A methionine, flexible and oily, sits in a helix of the target, a plasmid stabilization system protein from Planctomycetota. The site around it is mostly helical and mixes nonpolar side chains with acidic ones.

The target's sequence: MWQLSYRPEVEDDLFDAVAWYDDKRLGLGDEFLLEFMAGIQRIRDNPLLFAVATNGLRPCRLKRFSFLIHFDVDGNDILVVALMGGGRDDSGFVHRNG

The starting design, an 89-residue minibinder: MSEEQKRIMAEYIKKLLKAKEPKEALEILYEMHRAVFGKDSEEDPEEYKTPAGKALAQYVFFRFFRGGAGEEEAEEYRQELLKEIERME

Predicted starting complex, target first:
């Protein structure tokens, strides 16, 4: 039903975060990966439940980490644009959507 | 990681390599994490960083979330995981 895709930059967003948490504590990178996977499943199951923020993207917050999955919905297409720490500066990724 | 933790992780990675759906993969990874790391964590983890961690994340992403566009990358990381399983066993 929904078609989910990813901007290329999201791969590095994820892998960098996983590596960073793994360096902090054994198994913490795996926990981050699990939270990301769970977040993607929540988005895939029901993407329209996430409100559109002022930057035009919809945020999905990871439960245990201060990270947001930023995505857009266009028709039946879900585009994951960024996975970023919960800072307020979105200038680094809003252009990925367009 | 202890030798027992490595053996357990290898068995779960073998199950993951047979999984077909993202939900199945997520369940296997939850079970693996609990079996390997979720018990008493009194050990010093610094010497036990596992190289499979990044390869595992890459395999999962390309295999289950990137879809057909990621099949070539997923196969590459599958081969890396098979090598890590040999080192764990």
């Amino acid at each position: 039903m929904w078609q989910l895709s990813y901007r290329p930059e999201v791969e590095d967003d994820l892998f960098d975060a996983v590596a960073w948490y793994d360096d902090k504590r054994l198994g913490l990178g795996d926990e981050f990966l699990l939270e990301f996977m769970a977040g993607i499943q929540r988005i895939r199951d029901n993407p329209l439940l996430f409100a559109v923020a002022t930057n035009g993207l919809r945020p999905c917050r990871l439960k245990r980490f201060s990270f947001l999955i930023h995505f857009d919905v266009d028709g039946n297409d879900i585009l994951v644009v960024a996975l970023m720490g919960g800072g307020r500066d979105d200038s680094g990724f809003v252009h990925r959507n367009g | 990681m202890s030798e027992e933790q490595k053996r357990i992780m290898a068995e779960y990675i073998k199950k993951l390599l047979k999984a077909k759906e993202p939900k199945e993969a997520l369940e296997i990874l939850y079970e693996m994490h609990r079996a390997v790391f979720g018990k008493d964590s009194e050990e010093d983890p610094e010497e036990y960083k596992t190289p499979a961690g990044k390869a595992l994340a890459q395999y999962v992403f390309f295999r289950f979330f990137r879809g057909g566009a990621g099949e070539e990358e997923a196969e590459e990381y599958r081969q890396e995981l098979l090598k890590e399983i040999e080192r764990m066993e």

Every structure and outcome here is computed from predictions of the binding interface, and none is measured. Each design mutates the best design so far and is compared with it. Residues belong to the binder unless marked as the target's.

## Position 26

Briefly, what does valine in place of Leu26 do to binding?

Result: Little or nothing, by prediction. The starting design has no reliable placement on the target. Valine, in helix 2, is modelled against the target's Met37, but brings no clear advantage, so leucine stays.

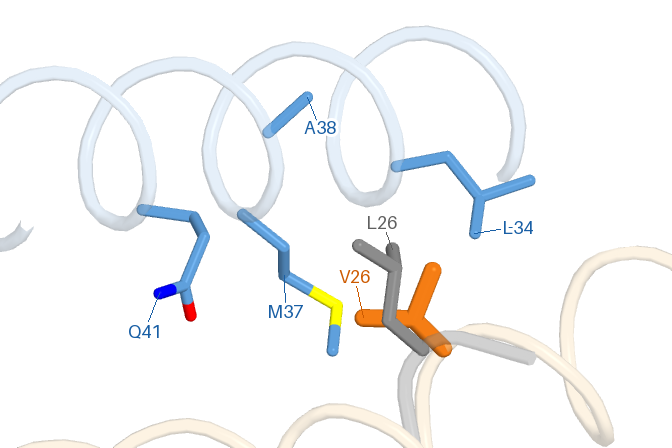
Valine (orange) in place of Leu26 (gray), with the target's Leu34, Met37, Ala38 and Gln41 in blue. In every panel, a dashed line is a polar contact in that particular model; the discussion ignores those that don't recur across predictions.

## Position 29

Should arginine in place of Leu29 be avoided?

Result: Yes, predicted binding drops. This puts a charge at a nonpolar position in helix 2, but neither version docks reliably, so contacts cannot explain the loss.

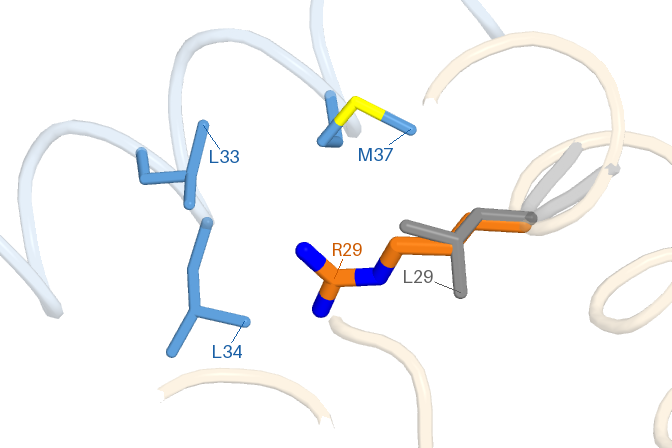
Arginine in place of Leu29 near the target's Leu33, Leu34 and Met37, with the old binder overlaid on the new pose.

## Position 25

Hypothetically, would tyrosine in place of Ala25 make binding worse or better?

Result: Worse, as modelled. Helix 2 gains a much bulkier side chain, but the placement remains uncertain, and so does the cause.

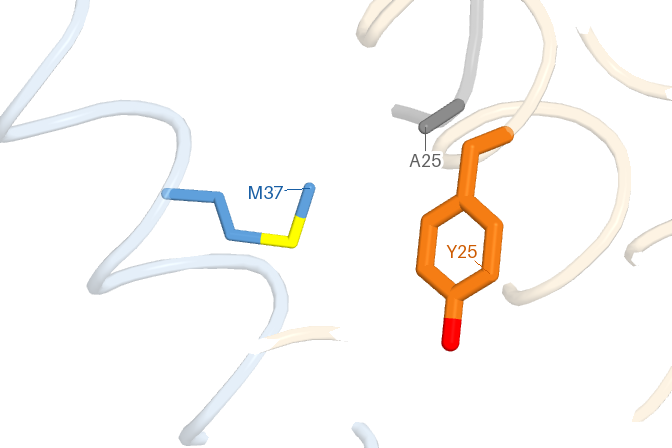
Tyrosine in place of Ala25, with the target's Met37.

## Position 58

In short, how does tyrosine in place of Gln58 affect binding?

Result: It greatly improves predicted binding. The binder now takes a definite position, with Tyr58 in helix 3 lying against the target's Phe15 and Leu33. An aromatic ring probably covers this oily patch better than a polar amide does. We carry the mutation forward.

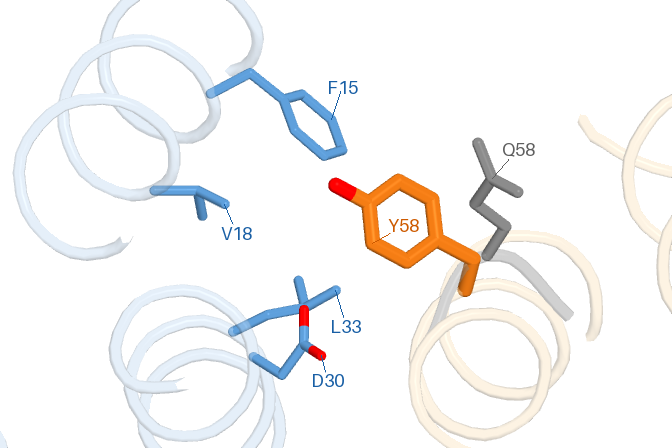
Tyrosine in place of Gln58 near the target's Phe15 and Leu33, with the old binder overlaid on the new pose.

## Position 22

Should we avoid glutamine in place of Pro22?

Result: Yes, computed binding falls sharply. Proline only grazes the target's Gln41, yet with glutamine the docking becomes uncertain. Perhaps the rigid ring helps shape the beginning of helix 2.

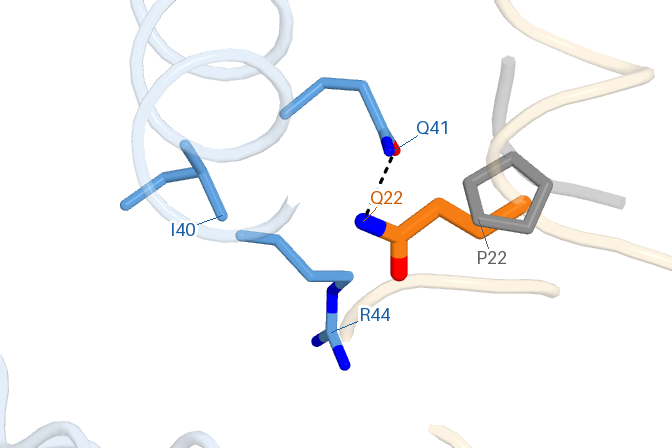
Glutamine in place of Pro22, with the target's Ile40, Gln41 and Arg44.

## Positions 58 and 65

Would glutamine in place of Tyr58, with valine in place of Phe65, make binding worse or better?

Result: Far worse, by prediction. In helix 3, Tyr58 covers the target's Phe15 and Leu33, while Phe65 meets the target's Met37 and Ile40 and makes a backbone hydrogen bond to its Tyr6. Without both rings, no dependable complex emerges, though this design cannot divide the blame.

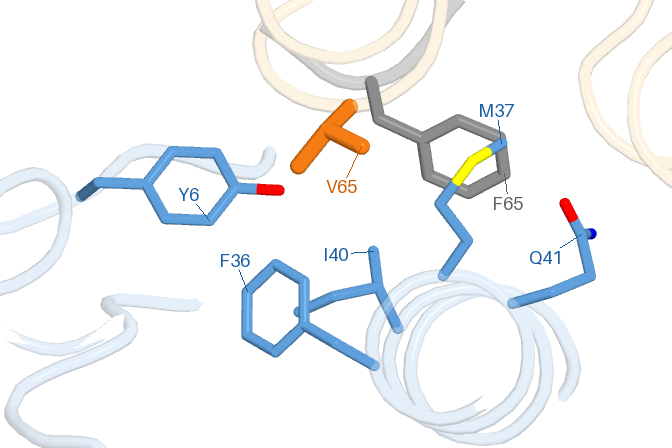
Valine in place of Phe65, with the target's Tyr6, Met37 and Ile40.

## Position 48

Briefly, what does phenylalanine in place of Tyr48 do?

Result: It improves modelled binding. The loop tyrosine rests on the target's Gly27, Asp30 and Glu31, whereas phenylalanine meets the target's Asp30, Glu31 and Leu34. Losing the hydroxyl may let the ring settle toward that leucine. This becomes the best design so far.

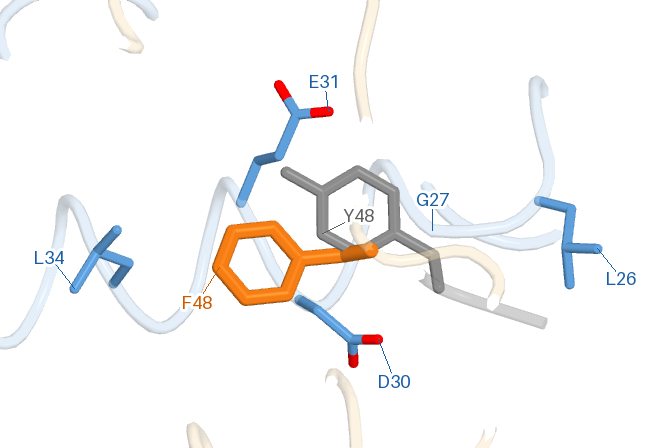
Phenylalanine in place of Tyr48, with the target's Gly27, Asp30, Glu31 and Leu34.

## Positions 47 and 54

Should tryptophan in place of Glu47, with isoleucine in place of Lys54, be avoided?

Result: Yes, predicted binding drops steeply. Tryptophan reaches the target's Leu34 from a loop where glutamate has no lasting contact. In helix 3, lysine brushes the target's Asp22 and Asp30, while isoleucine meets only the latter. Removing a positive charge beside these acids may be costly, but neither mutation is tested alone.

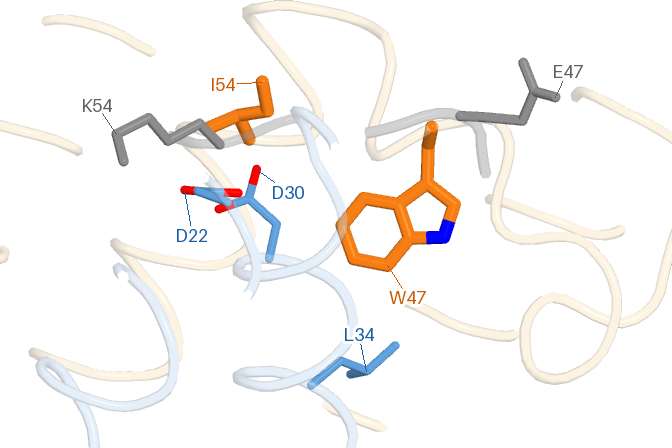
Tryptophan in place of Glu47 and isoleucine in place of Lys54, with the target's Asp22, Asp30 and Leu34.

## Position 42

Suppose we put tyrosine in place of Glu42: is binding worse or better?

Result: Worse, as computed. Neither loop residue holds steadily to the target, but Leu29 loses contact with the target's Leu34, suggesting an indirect effect.

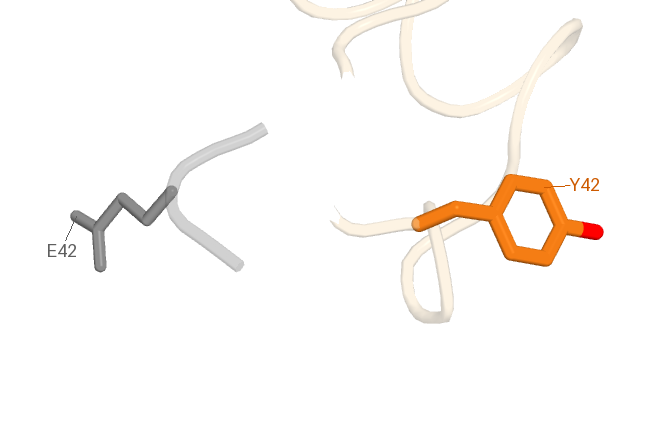
Tyrosine in place of Glu42, with the old binder overlaid on the new pose.

## Position 41

In brief, how does proline in place of Ser41 affect binding?

Result: It impairs predicted binding. Serine has no consistent partner on the target. Proline reaches the target's Leu34, and Glu42 gains a backbone hydrogen bond to the target's Arg64, but Leu29 comes away from that leucine. Stiffening this loop may cost more than the new contacts repay.

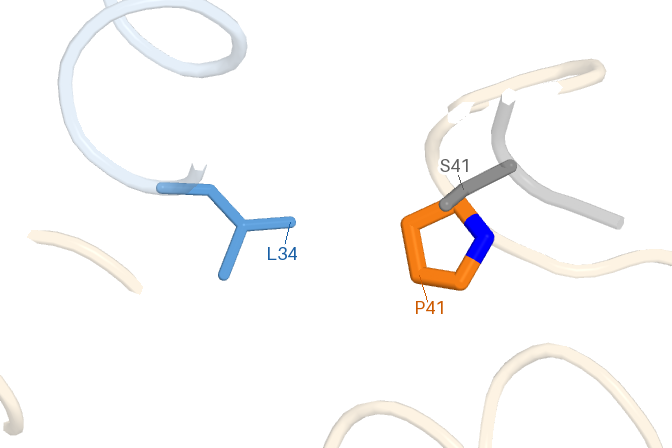
Proline in place of Ser41, with the target's Leu34.

## Position 67

Should arginine in place of Gly67 be avoided?

Result: Yes, modelled binding drops greatly. Glycine makes no lasting target contact, yet arginine leaves the binder without a reliable placement. The loop after helix 3 may need glycine's small size or backbone freedom.

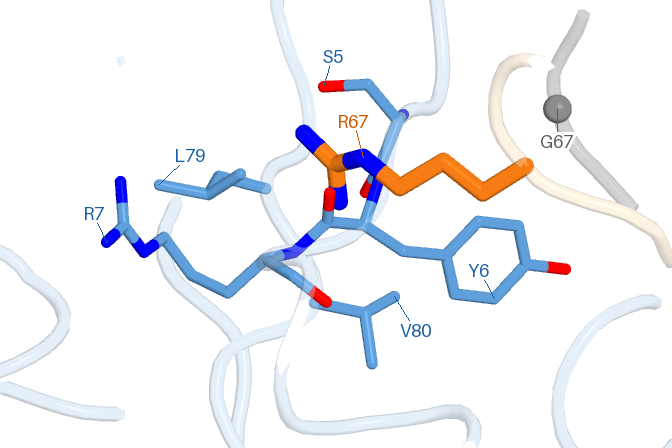
Arginine in place of Gly67, overlaid on the earlier pose, with the target's Ser5, Tyr6, Arg7, Leu79 and Val80.

## Position 65

Hypothetically, would valine in place of Phe65, on its own, make binding worse or better?

Result: Far worse, by prediction. Even with Tyr58 present, the docking becomes uncertain. Valine is probably too short to span the target's Met37 and Ile40, and that packing may also support the backbone hydrogen bond to the target's Tyr6.

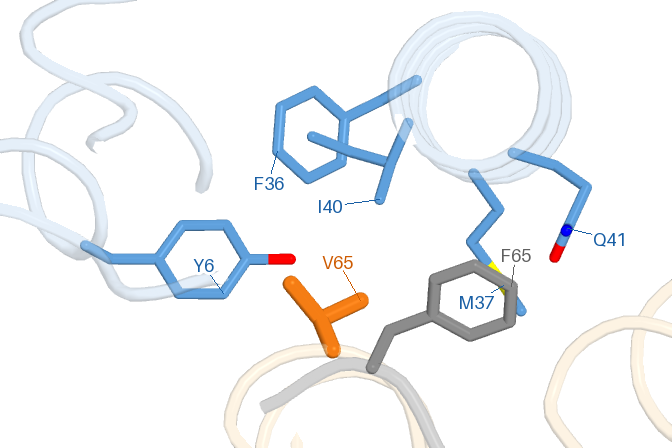
Valine in place of Phe65, with the target's Tyr6, Phe36, Met37 and Ile40.

## Position 58 again

Briefly, what does histidine in place of Tyr58 do?

Result: It impairs computed binding. Histidine still meets the target's Phe15 and Leu33, and Phe62 even gains contact with the target's Phe15. The smaller, more polar ring presumably suits this oily surface less well.

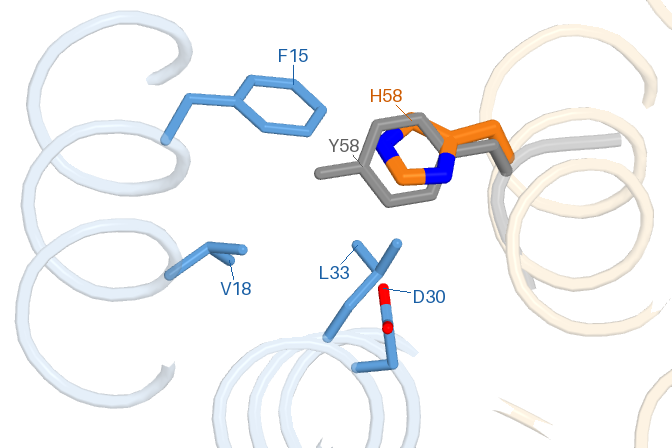
Histidine in place of Tyr58, with the target's Phe15, Val18 and Leu33.

## Positions 29 and 47

Should we avoid isoleucine in place of Leu29, with leucine in place of Glu47?

Result: No, the pair boosts predicted binding. Position 29 touches the target's Leu34 before and after, and position 47 has no steady contact either way. Glu42 gains a backbone hydrogen bond to the target's Arg64, hinting at a shifted loop. Neither mutation can be credited alone, and both go forward.

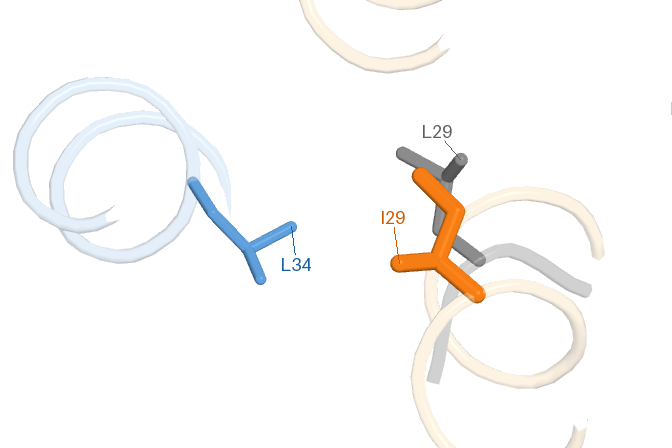
Isoleucine in place of Leu29, with the target's Leu34.

## Position 61

Would methionine in place of Phe61 make binding worse or better?

Result: Much worse, as modelled. From helix 3, phenylalanine spans the target's Leu14, Phe15, Leu33 and Met37, while methionine retains only Leu33 and Met37. Elsewhere, Tyr30 leaves the target's Leu34 and Glu42 loses its hydrogen bond. Ser41 now hydrogen-bonds to the target's Glu31 and Pro45 meets the target's Gly27, but these gains apparently cannot replace the ring's broad coverage.

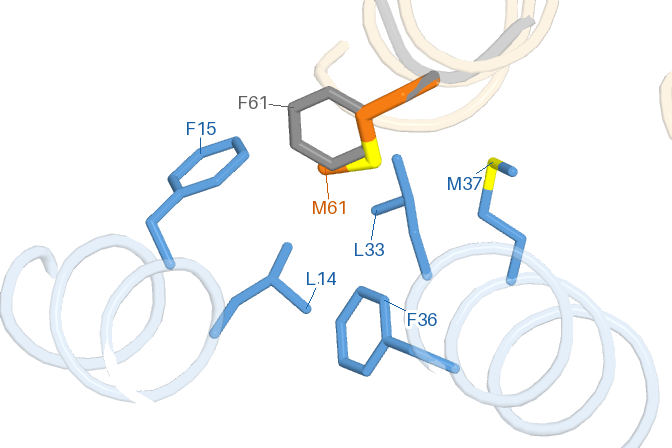
Methionine in place of Phe61, with the target's Leu14, Phe15, Leu33 and Met37.

## Position 48 again

In short, how does asparagine in place of Phe48 affect binding?

Result: There is essentially no predicted effect. Asparagine trades the ring's packing against the target's Gly27, Asp30, Glu31 and Leu34 for a hydrogen bond to that glutamate. Meanwhile, Ala57 replaces Tyr30 against the target's Leu34. The exchanges seem to balance, and Phe48 stays.

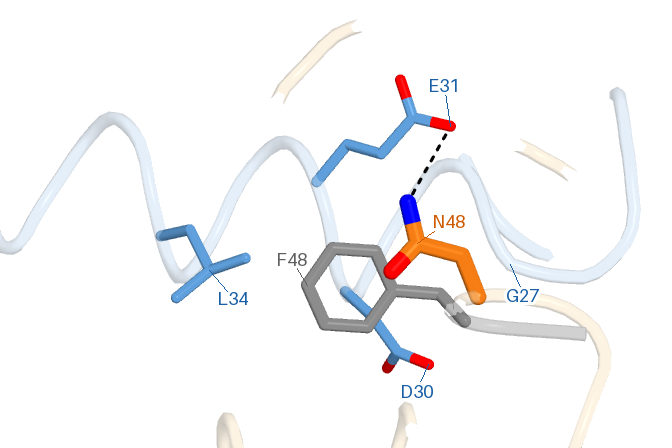
Asparagine in place of Phe48, with the target's Asp30, Glu31 and Leu34.

## Position 41 again

Should isoleucine in place of Ser41 be avoided?

Result: No, it boosts computed binding. Serine here only skims the target's Glu31, Leu34 and Arg64, whereas isoleucine settles against that leucine. The gain comes although Tyr30 leaves the target's Leu34 and Glu42 loses its bond and packing with the target's Arg64. Isoleucine may supply nonpolar contact without proline's backbone constraint. We keep it.

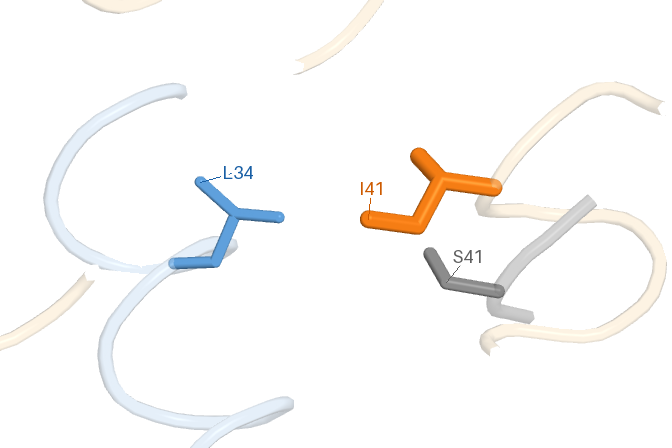
Isoleucine in place of Ser41, with the target's Leu34.

## Positions 61 and 65

Hypothetically, would glutamine in place of Phe61, with isoleucine in place of Phe65, make binding worse or better?

Result: Far worse, by prediction. Together the rings cover the target's Leu14, Phe15, Leu33, Met37 and Ile40, and without them no reliable complex appears. A polar amide and a smaller branched chain probably cover this surface poorly, though their effects cannot be separated.

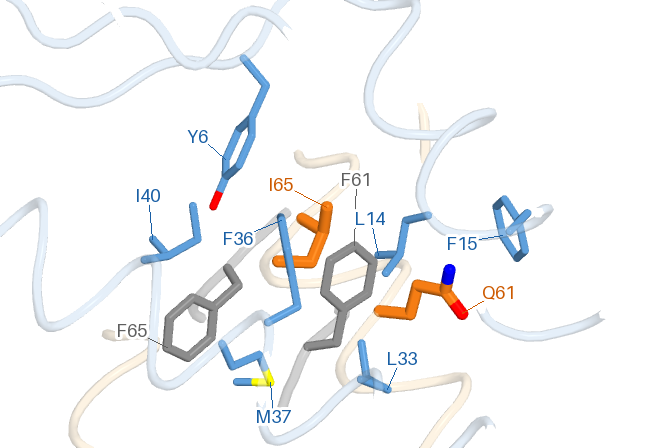
Glutamine in place of Phe61 and isoleucine in place of Phe65, with the target's Phe15, Leu33, Met37 and Ile40.

## Position 61 again

Briefly, what does leucine in place of Phe61 do?

Result: It impairs modelled binding. Leucine keeps the ring's partners, the target's Leu14, Phe15, Leu33 and Met37, but likely fills the space less completely. Keeping them may explain why it costs less than methionine.

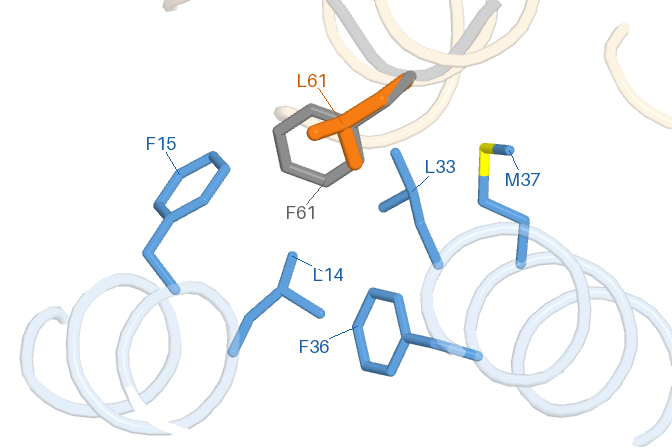
Leucine in place of Phe61, with the target's Leu14, Phe15, Leu33 and Met37.

## What does this target want?

The best design overall carries Ile29, Ile41, Leu47, Phe48 and Tyr58. It docks with confidence and is predicted to bind far better than the start.

Its sequence: MSEEQKRIMAEYIKKLLKAKEPKEALEIIYEMHRAVFGKDIEEDPELFKTPAGKALAYYVFFRFFRGGAGEEEAEEYRQELLKEIERME

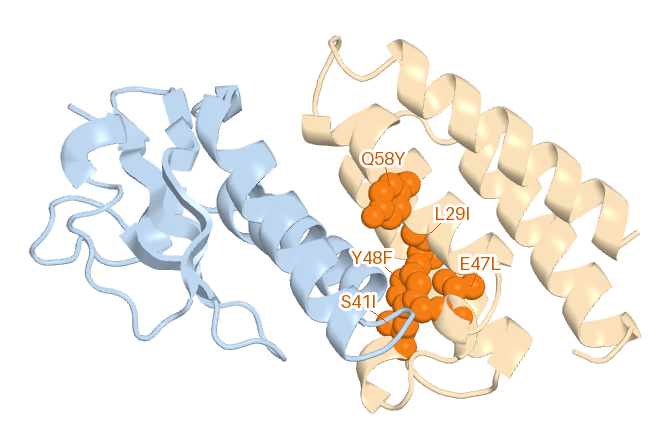
The final complex, with the target pale blue, the binder pale orange and side chains that differ from the start as orange spheres.

Above all, the predictions favor a row of aromatic rings along helix 3: Tyr58 on the target's Phe15 and Leu33, Phe61 reaching from the target's Leu14 to its Met37, and Phe65 on the target's Met37 and Ile40. Beside them, Leu26 and Val60 meet the target's Met37, while Ile29, Ile41 and Phe48 gather around its Leu34. Position 48 also tolerates a hydrogen-bonding asparagine.

Around this nonpolar core, positive side chains form modelled salt bridges: Lys23 with the target's Asp45, Lys54 with its Asp22 and Asp30, and Arg66 with its Glu11. None is tested in isolation.

The predictions disfavor smaller or more polar replacements at positions 58, 61 and 65, as well as tyrosine at 25 or 42, arginine at 29 and proline at 41. They also favor keeping Pro22 and Gly67, which hardly touch the target but may hold the binder in the shape that fits it.